The target was a conjugative transposon protein from Bacillota.

Target sequence: MELKYVVPNMEKTFGNLEYAGEGNIEQRRVNGRNTILSRSYNLYSDIQRADDIIVILPVEAGEKHFEVEKRVKLINSRITAEGYKIGNRGFTNYILHADDMIEA

Starting nanobody, numbered sequentially along the chain: QVQLVETGGGLVQPGGSLRLSCTASGFTFKNHMMHWVRQAPGKGLEWLSGIRPSGKKIFYADSVKGRFTISRDNAKNTLYLQMNSLQPDDTAVYFCAKRVSGYYRPLDIYWGQGTQVTVSS

Co-folded model of the target and the binder:
């Protein structure tokens, strides 16, 4: 059985989140024009201290601009997992999605 | 090109102190969280400490909390680790580290050549 996503306890998993900068923009060419599909942002977590956290927001959330280290919170967060390999070793990339990101 | 250069390692007696430095170039140092990690002989990497871009939030692994102090000087693009009360188990190569923005992957970590710390009588 392949798990589609999980809904984490955000406080226990990430604690406080802070804005860490813009990430990538996912686009698709439609009718000769680039259409934005999603935007990602980097976050710092008080619990996941050694890692940058990446959140993917839908285009409907709009473009986000915060000062670095601004406290933020996510609306309707969920996590998906994506496997990958380096050589013969398998690894898992965890992807955080949310409907919106606002000042905490 | 991201470059991280660690200095300040050496031989020290148990209970002694050392201060490590890491000079950074090739990126906007003040905008990035920085880390110290170490690798003891025959062991994997151990994360020790992290510091937010502003320097206002600092994190330590339990193994070094209270003995090590991380700091940064954003004007000099330099990261520091003050190590006190050193014990033989602290013997390792010490690296400063920076993550690449974006997706987390093992290959997305930059670190320097490291500096050897040896704690021995």
């Amino acid at each position: 059985m392949e798990l589609k996503y999980v809904v984490p306890n955000m406080e226990k998993t990430f604690g406080n989140l802070e804005y860490a900068g813009e990430g990538n923009i996912e686009q698709r060419r439609v009718n000769g024009r680039n259409t934005i599909l999603s935007r990602s942002y980097n976050l710092y977590s008080d619990i996941q201290r050694a890692d940058d956290i990446i959140v993917i927001l839908p285009v409907e959330a709009g473009e986000k601009h915060f000062e670095v280290e601004k406290r933020v919170k996510l609306i309707n967060s969920r996590i998906t997992a994506e496997g990958y390999k380096i050589g013969n070793r398998g690894f898992t990339n965890y992807i955080l999605h949310a409907d919106d990101m606002i000042e905490a | 090109q991201v470059q991280l250069v660690e200095t300040g390692g050496g031989l020290v007696q148990p209970g002694g102190s050392l201060r490590l430095s890491c000079t950074a170039s090739g990126f906007t140092f003040k905008n990035h969280m920085m880390h110290w990690v170490r690798q003891a002989p025959g062991k994997g990497l151990e994360w020790l400490s992290g510091i937010r871009p502003s320097g206002k939030k600092i994190f330590y692994a339990d193994s070094v909390k209270g003995r090590f102090t991380i700091s940064r000087d954003n004007a000099k693009n330099t990261l520091y680790l003050q190590m006190n009360s050193l014990q033989p188990d602290d013997t390792a190569v010490y690296f400063c580290a920076k993550r690449v923005s974006g997706y987390y992957r093992p290959l997305d970590i930059y670190w320097g050549q490291g500096t050897q710390v040896t704690v021995s009588s």

All structures and binding effects described here came from computation rather than measurement.

The first variant changed Arg99 to Glu in the binder's CDR3, and predicted binding was reduced. Arg99 had rested against the target's Asp51 and Asp52, whereas the variant could not be placed reliably on the target. A carboxylate beside two aspartates would probably be repelled. The starting design remained the parent sequence.

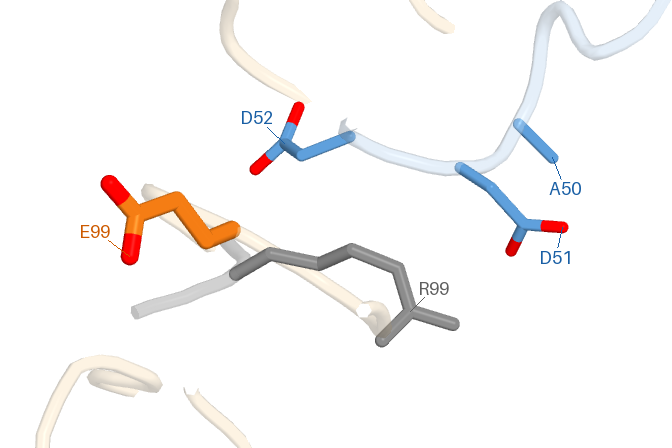
Arg99 to Glu beside target Ala50, Asp51 and Asp52, with the old side chain gray, the new one orange and target residues blue. Dashes in these pictures mark polar contacts in a single prediction; only those that persist from model to model count as bonds in the text.

Mutating Arg52 to Met in CDR2 made the nanobody far less likely to bind, by the model. The arginine had formed salt bridges with target Glu18 and Asp46, lain against Tyr44 and hydrogen-bonded to the backbone of Ser45. No dependable binding geometry emerged with methionine, presumably because it offered length without charge or hydrogen-bond donors.

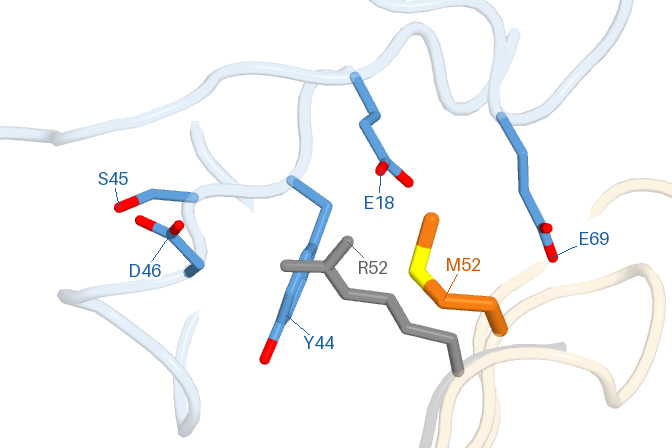
Arg52 to Met, with target Glu18, Tyr44, Ser45 and Asp46.

For Ser54 to Arg, also in CDR2, the predicted effect was negative. Serine had hydrogen-bonded to target Glu69 through both backbone and side chain, and the variant's placement was uncertain. Although arginine complements glutamate in charge, it may have been too long for this close pairing.

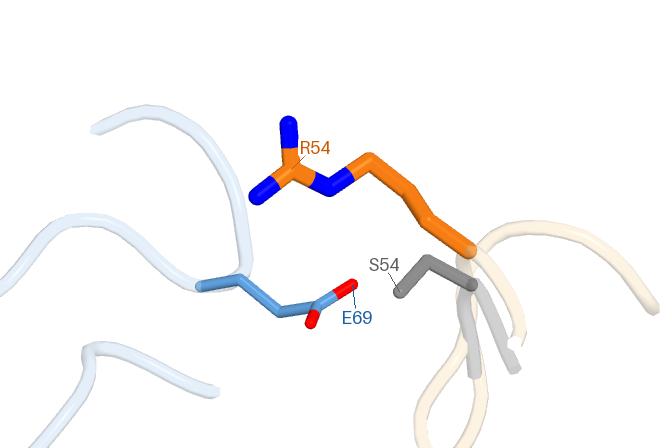
Ser54 to Arg beside target Glu69.

With Ile109 to Tyr in CDR3, the modelled interaction got stronger. Isoleucine had made no lasting contact with the target, while tyrosine just grazed its Ala50. The longer, hydroxyl-tipped side chain may have helped by reaching that loop, though so light a contact explained little. This variant became the parent sequence.

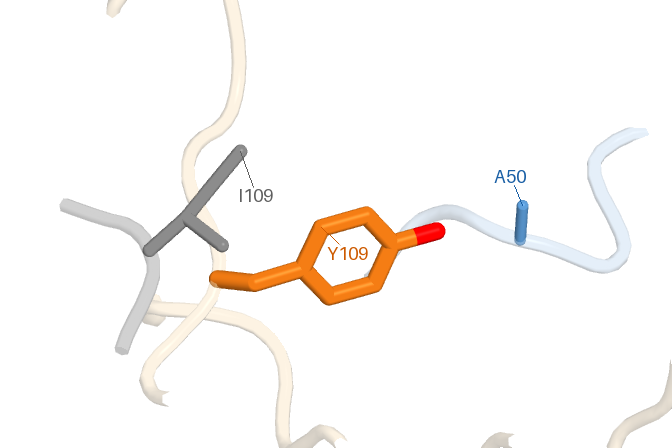
Ile109 to Tyr near target Ala50.

The CDR1 mutation His35 to Tyr was inferior by the score. Histidine had sat against target Ala50, and tyrosine instead hydrogen-bonded to Asp52. Elsewhere, binder Tyr104 replaced Tyr103 against target Ile54. The new bond apparently did not repay the cost of fitting a larger ring, and His35 was kept.

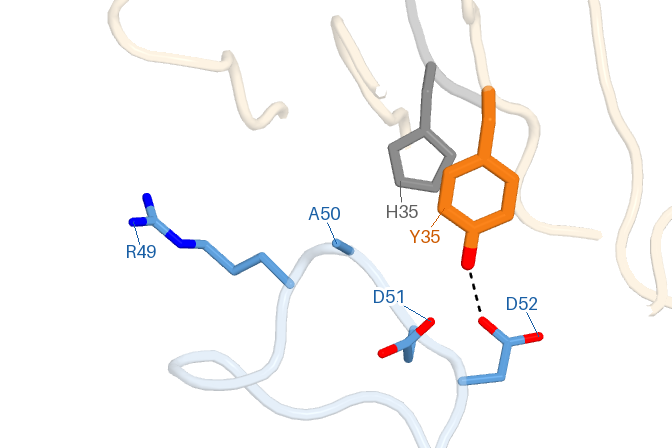
His35 to Tyr, with target Arg49, Ala50, Asp51 and Asp52.

Changing Pro53 to Asn in CDR2 greatly reduced predicted binding. Proline had nestled against target Tyr44, Val68 and Glu69, and the variant yielded no trustworthy model of the complex. Polar, more flexible asparagine probably sacrificed both a compact nonpolar surface and a restraint on the loop's shape.

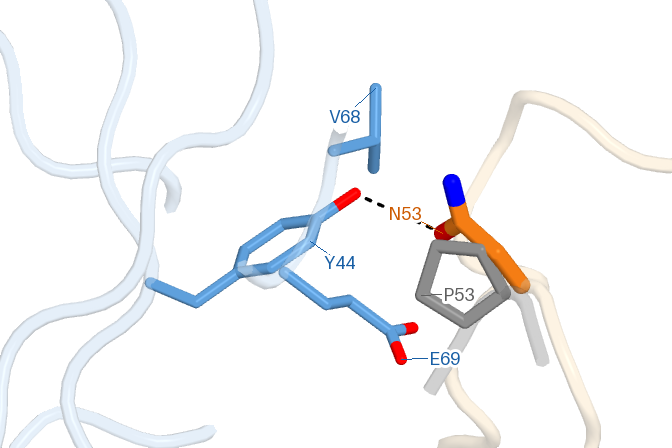
Pro53 to Asn among target Tyr44, Val68 and Glu69.

Ser101 to Arg in CDR3 made the nanobody more likely to bind, by the model. Serine had only brushed target Asn42 and Asp52. Arginine lay against both of them and Ala20, hydrogen-bonded to Tyr44 and the Ala20 backbone, and formed a salt bridge with Asp52. Its reach and charge seemed well matched to this patch, and it joined Tyr109 in the parent sequence.

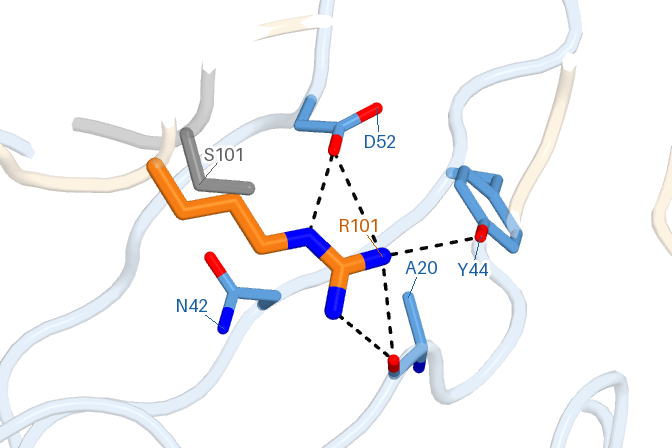
Ser101 to Arg, with target Ala20, Asn42, Tyr44 and Asp52.

The modelled interaction got weaker with Lys57 to Arg in CDR2. Lysine had leaned on target Glu18 and formed salt bridges with both Glu18 and Asp46. Arginine kept only the bridge to Glu18, although binder Tyr103 gained contact with target Ile56. Since the charge was the same, lysine's compact tip probably fitted better between the two acids.

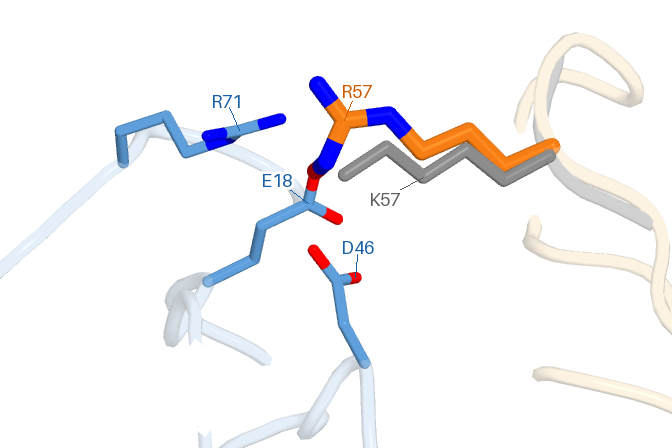
Lys57 to Arg near target Glu18, Asp46 and Arg71.

His35 to Phe in CDR1 had a negative predicted effect. Phenylalanine touched target Ala50 as histidine had, and binder Pro106 gained contact with target Tyr84, so the contacts did not explain the decline. Taken with the tyrosine variant, it suggested a preference for histidine's smaller, nitrogen-containing ring.

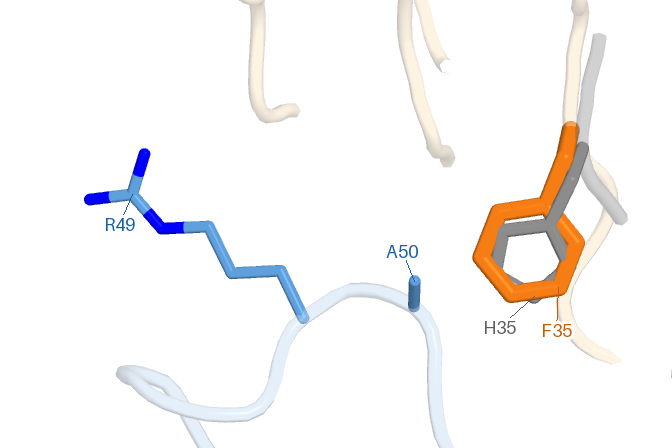
His35 to Phe beside target Arg49 and Ala50.

The variant carrying Tyr103 to Thr in CDR3 was far superior by the score. Tyrosine had only skimmed target Ile54 and Asn93, and threonine kept just a faint contact with Ile54. The neighbouring binder residue Tyr104, however, now settled against target Ile54 and Ile95. The benefit was plausibly indirect, with removal of one bulky ring letting the next reach a hydrophobic patch. Thr103 was carried into the parent sequence.

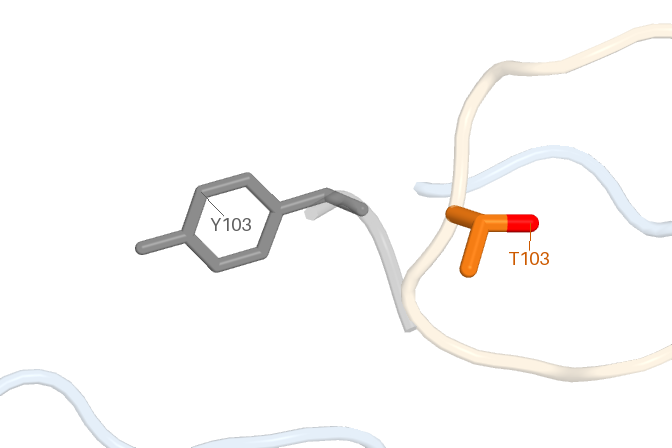
Tyr103 to Thr, with the old binder laid onto the new pose and no target residue near enough to draw.

Predicted binding was reduced by Tyr104 to Met in CDR3. The tyrosine had covered target Ile54, Asn93 and Ile95, but methionine retained only Ile95. Hydrophobic character alone seemed insufficient, perhaps because a narrow, flexible chain could not span these strand residues as a flat ring did.

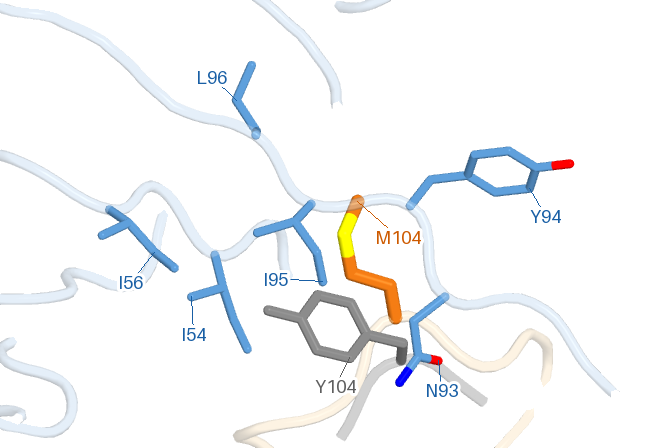
Tyr104 to Met, with target Ile54, Ile56, Asn93 and Ile95.

At the same position, Tyr104 to Arg left the nanobody less likely to bind, by the model. Arginine contacted target Ile95 and made a backbone hydrogen bond to Asn93, but lacked the ring's packing against Ile54 and Asn93. Binder Arg101 also lost its packing against target Asp52. A charged side chain was probably a poor match for the isoleucine surface.

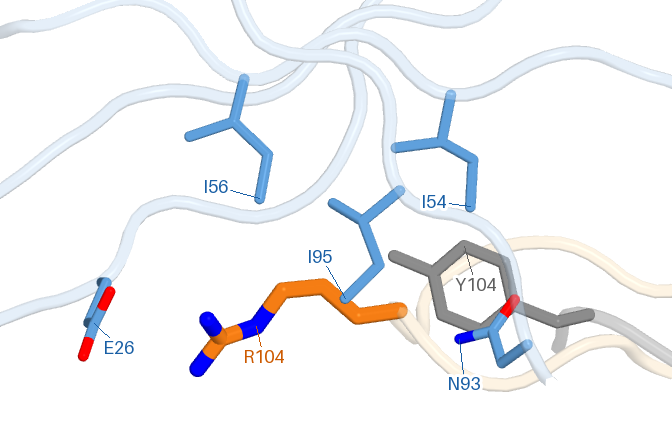
Tyr104 to Arg near target Ile54, Asn93 and Ile95, with the old binder laid onto the new pose.

Arg101 to His in CDR3 weakened the modelled interaction. Arginine's bonds to target Ala20, Tyr44 and Asp52 gave way to glancing contacts with Asn42 and Asp52. A new backbone hydrogen bond from binder Leu107 to target Asp51 did not compensate. Like serine, histidine appeared to lack the necessary length and steady positive charge.

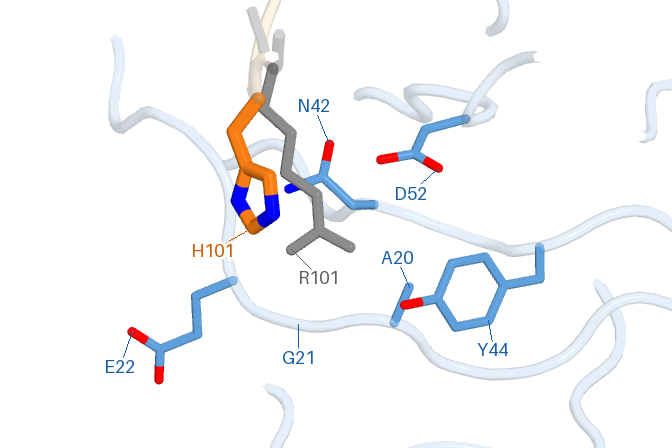
Arg101 to His, with target Ala20, Asn42, Tyr44 and Asp52.

After Arg99 to Asn in CDR3, predicted binding was essentially unchanged. Asparagine gave up the salt bridge to target Asp51 but still lay against Asp51 and Asp52, and it hydrogen-bonded to the Ala50 backbone. Binder Leu107 gained a backbone hydrogen bond to target Asp51, while binder Arg101 lost packing against target Asp52. These changes seemed to cancel, suggesting that position 99 did not require a positive charge. The parent sequence kept Arg99.

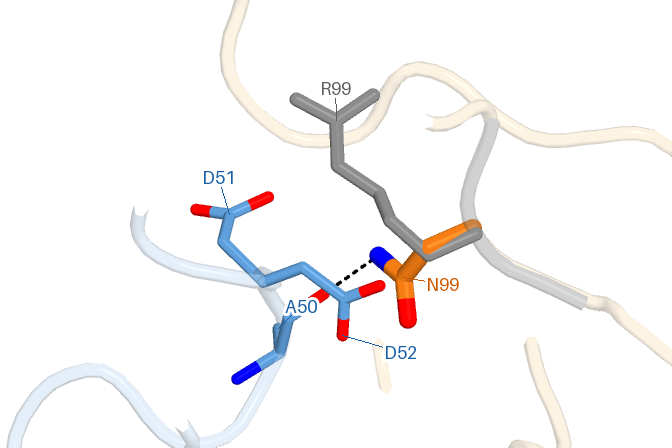
Arg99 to Asn beside target Ala50, Asp51 and Asp52.

The CDR3 variant Pro106 to Ser was inferior by the score. Proline had no persistent target contact in the parent sequence, whereas serine hydrogen-bonded to target Asp51 and the Asp52 backbone and rested against Asp52. Binder Arg105 also gained contact with target Asn93, but binder Tyr104 lost its packing against Ile54 and Asn93. Proline may have held the loop in a shape that positioned Tyr104, a role worth more than the added bonds.

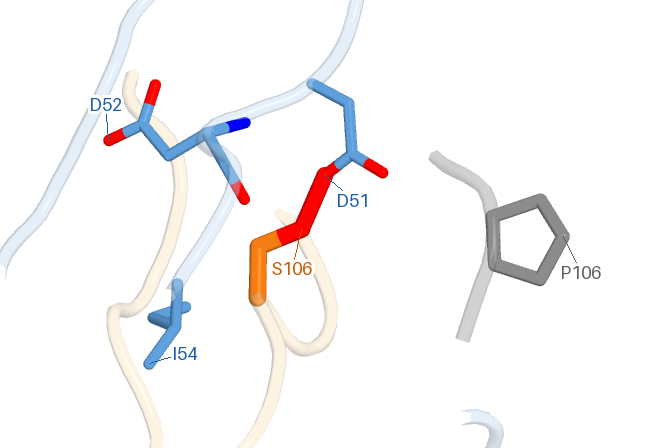
Pro106 to Ser near target Asp51, Asp52 and Ile54, with the old binder laid onto the new pose.

For Arg52 to Gln in CDR2, the predicted effect was strongly negative. Arginine had engaged target Glu18, Tyr44, Ser45 and Asp46, and without it the nanobody had no well-defined position on the target. Glutamine can donate hydrogen bonds but, like methionine, is neutral, so both results pointed to a need for arginine's charged, far-reaching tip.

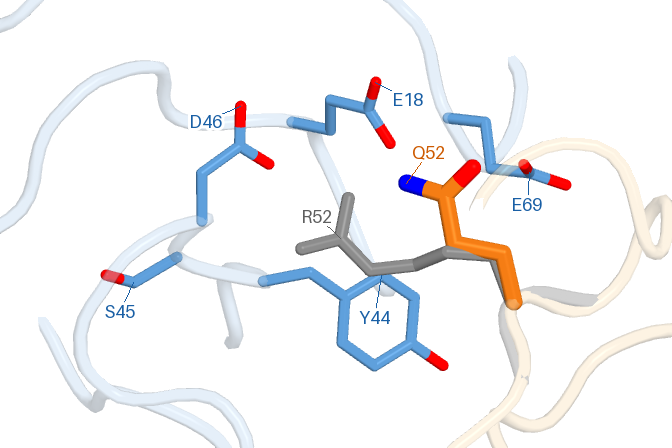
Arg52 to Gln near target Glu18, Tyr44, Ser45 and Asp46, with the variant laid onto the earlier design's pose.

The best design combined Ile109 to Tyr, Ser101 to Arg and Tyr103 to Thr. By the model, it was far more likely to bind than the starting nanobody, and its interface was predicted with confidence.

Final sequence: QVQLVETGGGLVQPGGSLRLSCTASGFTFKNHMMHWVRQAPGKGLEWLSGIRPSGKKIFYADSVKGRFTISRDNAKNTLYLQMNSLQPDDTAVYFCAKRVRGTYRPLDYYWGQGTQVTVSS

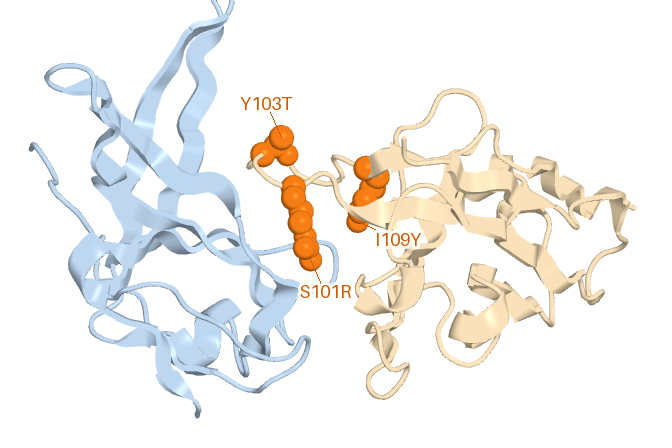
The final complex, with the target pale blue, the binder pale orange and the side chains that differ from the start as orange spheres.

The predictions favored a binder that met this target's acidic residues with side chains of the right size and charge: Arg52 and Lys57 for target Glu18 and Asp46, Arg101 for target Asp52, and a small hydrogen-bonding Ser54 for target Glu69. Binder position 99 accepted arginine or neutral, polar asparagine. For packing, they favored compact Pro53 against target Tyr44 and Val68, His35 against target Ala50, and the broad Tyr104 ring across target Ile54 and Ile95, probably aided by small Thr103 and rigid Pro106 in the same binder loop. Tyrosine was preferred at binder position 109, where it hydrogen-bonded to the target's Ala50 backbone in the final model.

The predictions most strongly disfavored neutralizing the binder's Arg52 or exchanging Pro53 for asparagine. They also argued against an acid at 99, larger side chains at 35, 54, 57 and 103, shorter ones at 101, and new hydrogen bonds gained at the expense of Tyr104's packing.